Interface substitutions in a minibinder against a 2Fe-2S ferredoxin

The starting design is an 87-residue minibinder that lays its four-stranded sheet against a 2Fe-2S ferredoxin and pairs one strand with the target's C-terminal segment. The structures and the direction of every change in binding are computed predictions, and none has been checked by measurement.

Target sequence: MPKVIFVVDKDGTEKIVDAPIGLSILEIAHQNDIDLEGACEGSLACATCHVILDEEFYHKLKSPSEAEEDMLDLAFGLTHTSRLGCQIIVTEDLDGIRVRLPSATRNINL

Starting design: PHYANAMVVMDKNGKLGVKVDERAIDDPKFLRIMRRIVALFEREVLAGRSPKEIERIMRREIPEIAKVHVMTFKDGTTLLMVKVRLN

On the binder's second strand and the following loop, Val18, Val20 and Glu22 form backbone hydrogen bonds with target Ile108, Arg106 and Ala104. Binder Lys19 makes a salt bridge with target Glu37 and joins binder Asn5 and Met7 around target Phe76. The third and fourth strands cover the target loop from Ala39 to Ala47 and the helix from Asp70 to Leu74. Each mutant carries substitutions in the binder and is compared with the parent sequence, meaning the best design up to that point.

V38L scores level with the parent sequence and is not kept. The longer side chain in the first helix rests against target Leu110, which valine only grazes, while binder Lys19 loses contact with target Phe76. The added hydrophobic contact brings no net predicted gain.

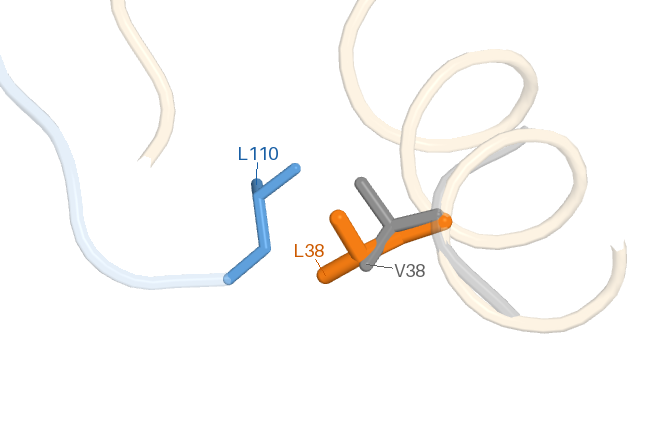
V38L beside target Leu110, with the old side chain in gray, the new one in orange and target residues in blue. Throughout, dashed lines are the polar contacts of just the one model drawn; the discussion ignores those that don't recur across predictions.

D21V/E22L underperforms in silico and is set aside. Val21, on the second strand, gains contact with target Phe76, and Leu22 keeps the backbone bond to target Ala104 while reaching Arg106. Binder Asn5 slips off target Leu74. Removing two acids near the target's Arg106 may cost more than the new packing returns, although neither substitution is tested alone.

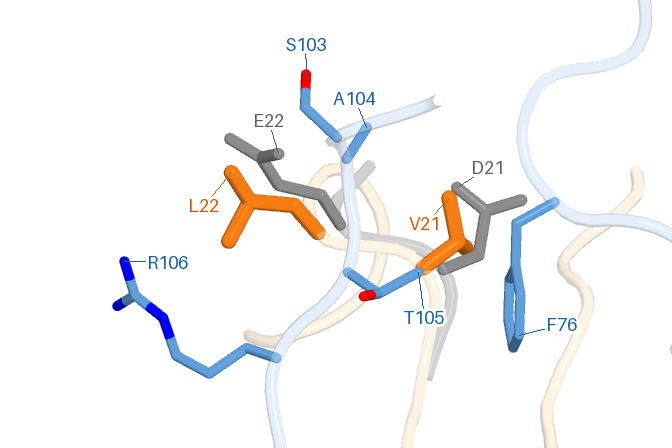
D21V/E22L with target Phe76 and the stretch from Ser103 to Arg106.

With I25A, predicted affinity rises, and this mutant becomes the parent sequence. In the loop after the second strand, isoleucine lies against target Arg106 and Ile108, whereas alanine touches only Arg106. Binder Glu22 and Asp26 now both form salt bridges with that arginine, suggesting that the smaller side chain lets the charges approach each other.

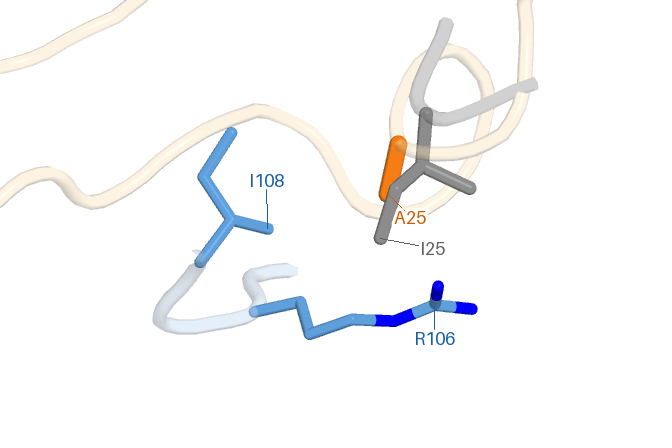
I25A next to target Arg106 and Ile108.

A25P/F73S has a neutral predicted effect, so the parent sequence stands. Pro25 largely withdraws from target Arg106, although binder Glu22 and Ala24 gain hydrogen bonds to it through their backbones. On the third strand, Ser73 gives up the ring's packing against target Ala39 and Cys40. These gains and losses, with some repacking elsewhere, may cancel.

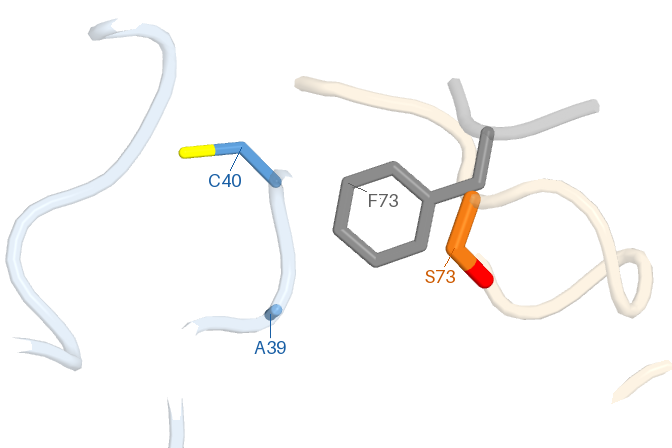
F73S opposite target Ala39 and Cys40.

For V18Y/M81W, the predicted effect is strongly negative, and neither substitution is retained. Tyr18 still lies against target Ile108 and Leu110 but loses the backbone hydrogen bond to Ile108. On the fourth strand, Trp81 keeps methionine's contacts with target Cys46 and Leu74 and loses Ala47. Either ring may be too bulky for its site, and their effects cannot be separated.

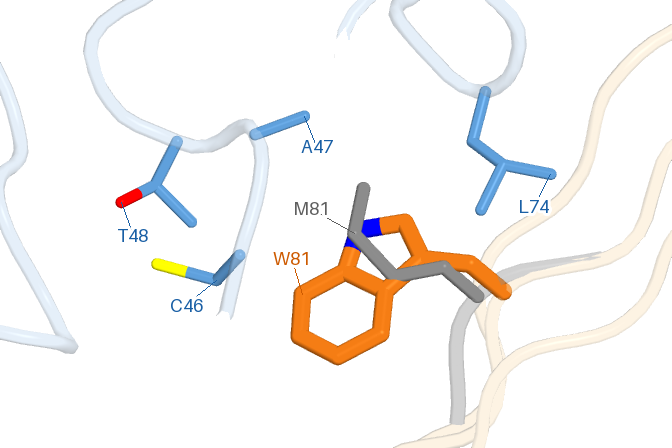
M81W among target Cys46, Ala47, Thr48 and Leu74.

L79M/M81Q outperforms the parent sequence in silico and is carried forward alongside I25A. Both positions lie on the fourth strand. Met79 reaches target Cys46, which leucine scarcely meets. Gln81 stays against target Cys46 and Leu74 and adds a hydrogen bond to the backbone of Ala47, while binder His69 leaves target Leu74. Glutamine is close to methionine in length, and its amide plausibly suits the loop's polar backbone, but the credit belongs to the pair.

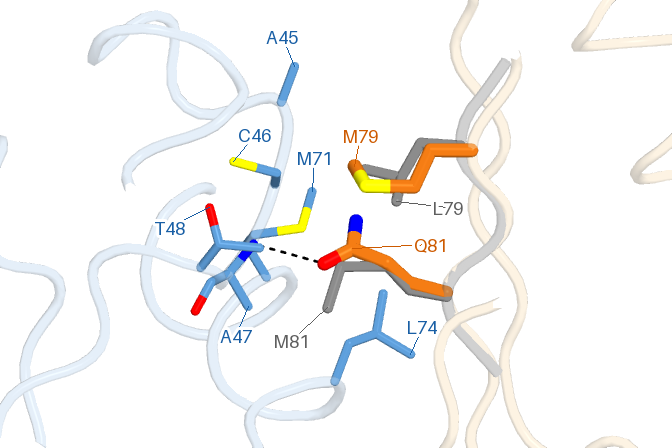
L79M/M81Q with target Ala45 to Thr48, Met71 and Leu74.

Predicted affinity falls sharply with V20Y/K83N, which is dropped. Tyr20 preserves valine's backbone bond to target Arg106 and its contact with Ile108, but nearby binder Glu22 loses its backbone bond to target Ala104 and its packing there. On the fourth strand, the short, neutral Asn83 cannot replace lysine's salt bridge to target Asp73. Frayed strand pairing, the lost charge or both could be responsible.

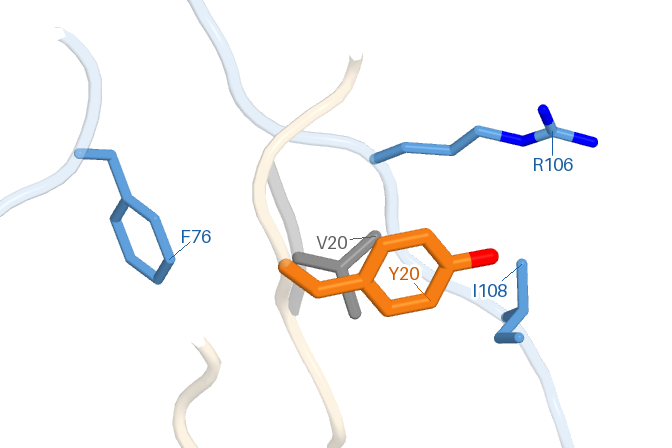
V20Y near target Phe76, Arg106 and Ile108.

K19R/F73L scores above the parent sequence and replaces it. Arg19 repeats lysine's salt bridge to target Glu37 and its contacts with Phe76 and Thr105, and Leu73 sits on target Ala39 as phenylalanine does. The differences appear elsewhere: binder Lys74 gains a salt bridge to target Glu41, and binder Met79 settles against target Ala39. The smaller residue at 73 may let its neighbors move in, though arginine could also contribute.

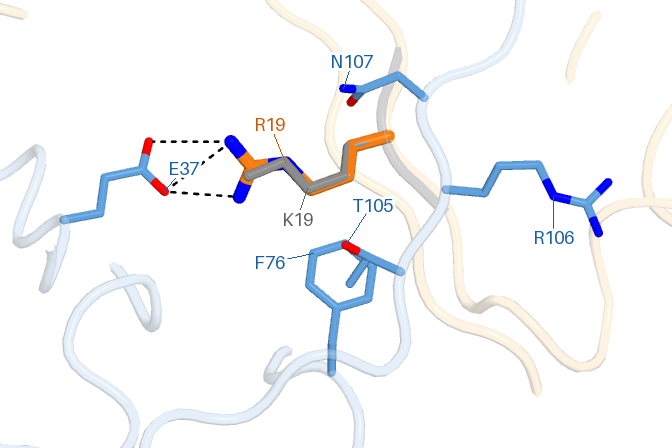
K19R with target Glu37, Phe76 and Thr105 to Asn107.

The modelled interface deteriorates severely with M71W, so methionine stays. From the third strand, binder Met71 fits against target Cys40 and Ala45. Tryptophan exchanges both for Cys46, while binder Met79 loses target Ala39 and binder Gln81 loses target Cys46. This substitution alone accounts for the decline, probably because the rigid indole is too large for the site and disturbs its neighbors.

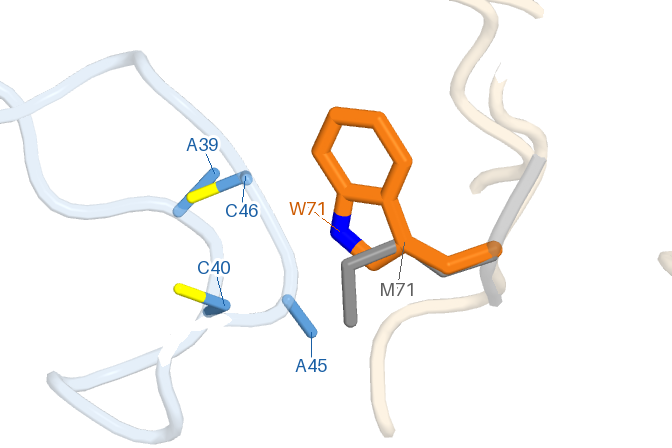
M71W against target Ala39, Cys40, Ala45 and Cys46.

R19Y/L73S scores below the parent sequence and is not adopted. Tyr19 touches target Asn107 in place of Glu37, Phe76 and Thr105, forfeiting the salt bridge, and Ser73 hardly reaches target Ala39. Binder Val18 and Glu22 also lose packing along the target's C-terminal segment. Since serine at 73 is tolerated in A25P/F73S, the loss of arginine is the likelier cause, though the backgrounds differ.

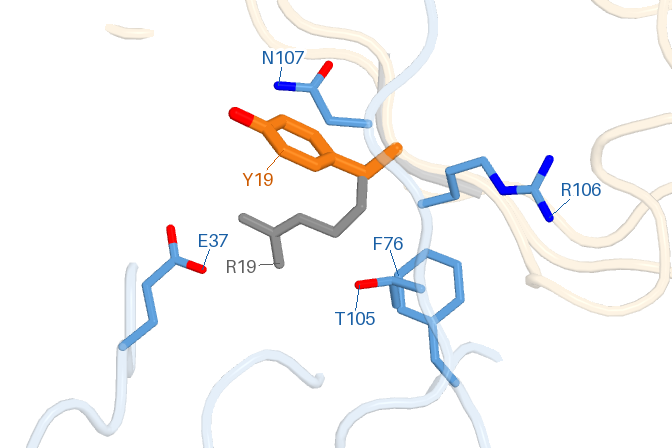
R19Y with target Glu37, Phe76 and Thr105 to Asn107.

K74R leaves predicted affinity essentially unchanged, and lysine is retained. In the loop after the third strand, arginine keeps the salt bridge to target Glu41 without lysine's additional packing on it. Either positive side chain appears to serve.

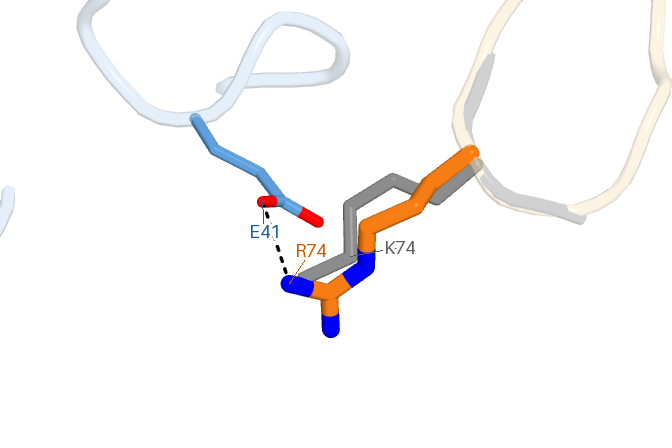
K74R beside target Glu41.

The predicted effect of L73F/M79I is negative, and the parent sequence is kept. The restored Phe73 touches target Cys40 as well as Ala39, and binder Lys67 gains a salt bridge to target Asp70, but Ile79 all but loses target Ala39. Shorter, branched isoleucine may lack methionine's reach, or phenylalanine may undo a benefit of Leu73. The added contacts evidently do not compensate.

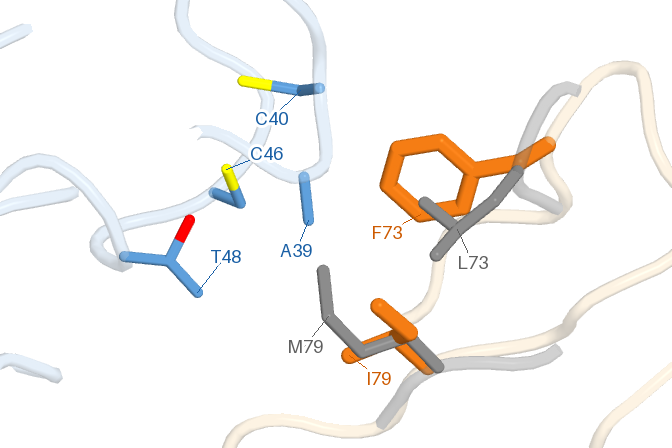
L73F/M79I with target Ala39, Cys40, Cys46 and Thr48.

M71H/Q81D roughly ties with the parent sequence in silico and is not carried forward. His71 holds target Ala45 but not Cys40. Asp81 retains target Leu74 while losing Cys46 and the hydrogen bond to Ala47, and binder His69 and Met79 shed packing too. A new salt bridge from binder Lys67 to target Asp70 may offset some of this, but the contacts do not fully explain the tie.

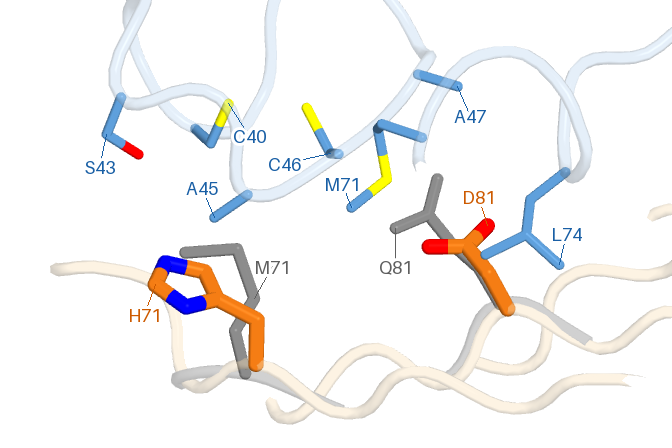
M71H/Q81D with target residues including Cys40, Ala45, Cys46, Ala47 and Leu74.

With R35K/H69K, predicted affinity holds steady, and the parent sequence remains. Lys35, in the first helix, meets target Leu110 as arginine does. On the third strand, Lys69 keeps target Met71 and gains Leu74 but gives up histidine's hydrogen bond to the Ala45 backbone. Binder Gln81 now bonds to that backbone and binder Lys67 pairs with target Asp70, which may make up the difference.

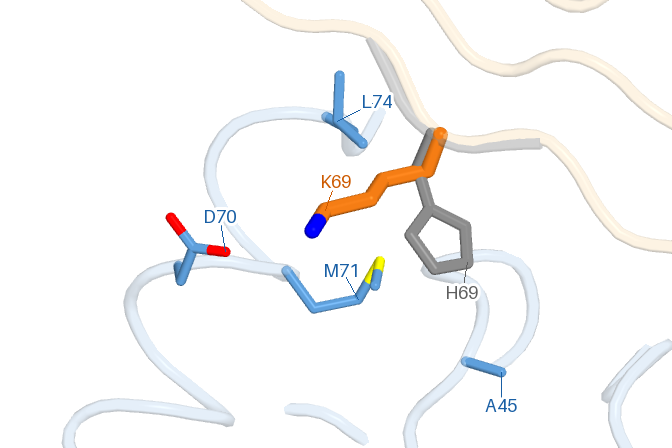
H69K among target Ala45, Asp70, Met71 and Leu74.

M71L makes no appreciable predicted difference and is not kept. Leucine preserves the contacts with target Cys40 and Ala45, although binder His69 no longer rests on Ala45. Together with the histidine and tryptophan mutants, this suggests that moderate size matters more here than exact chemistry.

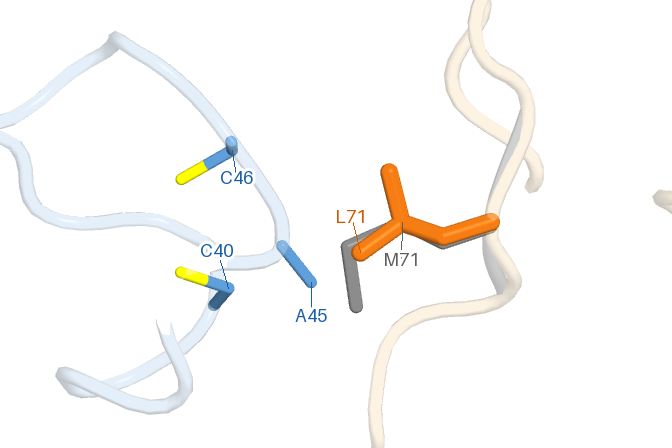
M71L against target Cys40, Ala45 and Cys46.

V18P/D21T underperforms the parent sequence in silico and is discarded. Pro18 retains a backbone bond to target Ile108 and the packing on Ile108 and Leu110, and Thr21 gains target Phe76. Binder Glu22, however, loses its backbone bond to target Ala104 and its contacts with Ala104 and Thr105. Proline may strain the strand, or Asp21 may matter, since both mutants that replace it fare worse.

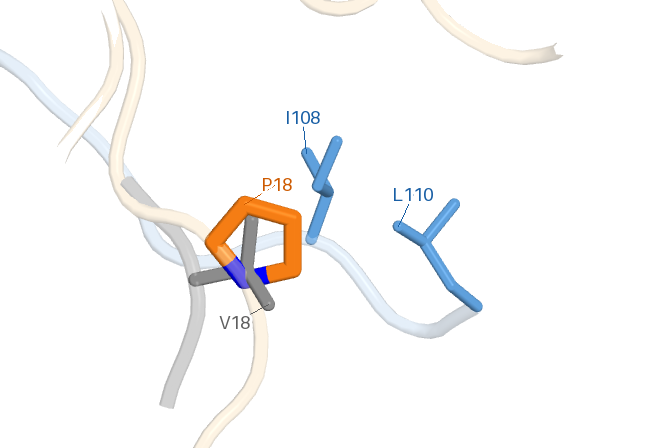
V18P beside target Ile108 and Leu110.

V82A scores on a par with the parent sequence, which keeps its valine. Neither side chain at this fourth-strand position makes more than glancing contact with target Leu74, consistent with a minor role at the interface.

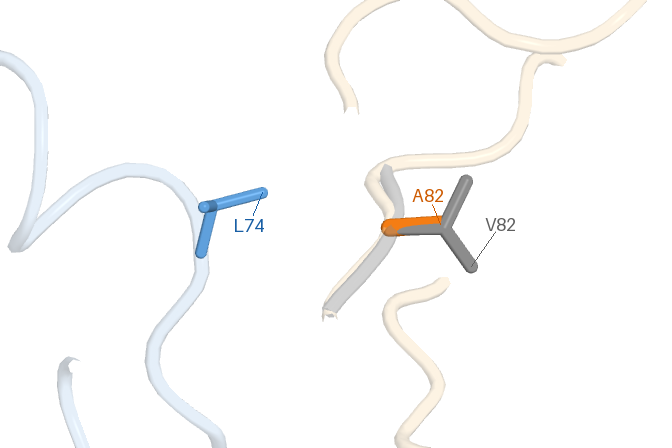
V82A near target Leu74.

The best design overall is K19R/I25A/F73L/L79M/M81Q. It scores far above the starting design in predicted binding, and its interface is modelled with confidence.

Final design: PHYANAMVVMDKNGKLGVRVDERAADDPKFLRIMRRIVALFEREVLAGRSPKEIERIMRREIPEIAKVHVMTLKDGTTMLQVKVRLN

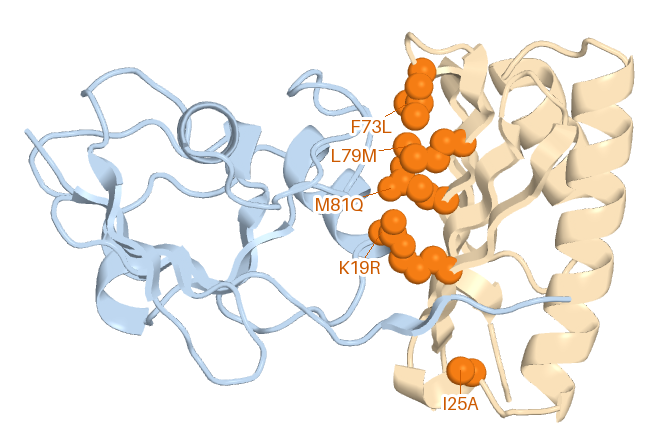
The whole final complex, with the target in pale blue, the binder in pale orange and the side chains that differ from the start as orange spheres.

The predictions favor a binder that pairs its backbone at positions 18, 20 and 22 with target Ile108, Arg106 and Ala104. Valine suits 18 and 20, and a long, positive side chain at 19 spans target Glu37 and Phe76. A small residue at 25, with acids at 22 and 26, accommodates target Arg106. Binder Asn5, Met7 and Lys67 cover the target from Asp70 to Phe76, though none of the three is varied here.

Against the target loop from Ala39 to Ala47, the predictions favor a medium-sized residue such as methionine or leucine at binder position 71, leucine at 73, lysine or arginine at 74, and methionine at 79 with glutamine at 81. The support for 19, 73, 79 and 81 comes from paired substitutions, and the Gln81 hydrogen bond appears dispensable. Binder positions 35, 38, 69 and 82 tolerate the changes tried.

The clearest thing to avoid is tryptophan at binder position 71. On the weaker evidence of pairs, the predictions also disfavor large aromatics at 18, 19, 20 and 81, proline at 18, isoleucine at 79, and removal of the charges at 21, 22 and 83. Extra hydrophobic contact does not by itself raise predicted affinity in this series, whereas every improvement comes with a new salt bridge or hydrogen bond and leaves the strand pairing intact.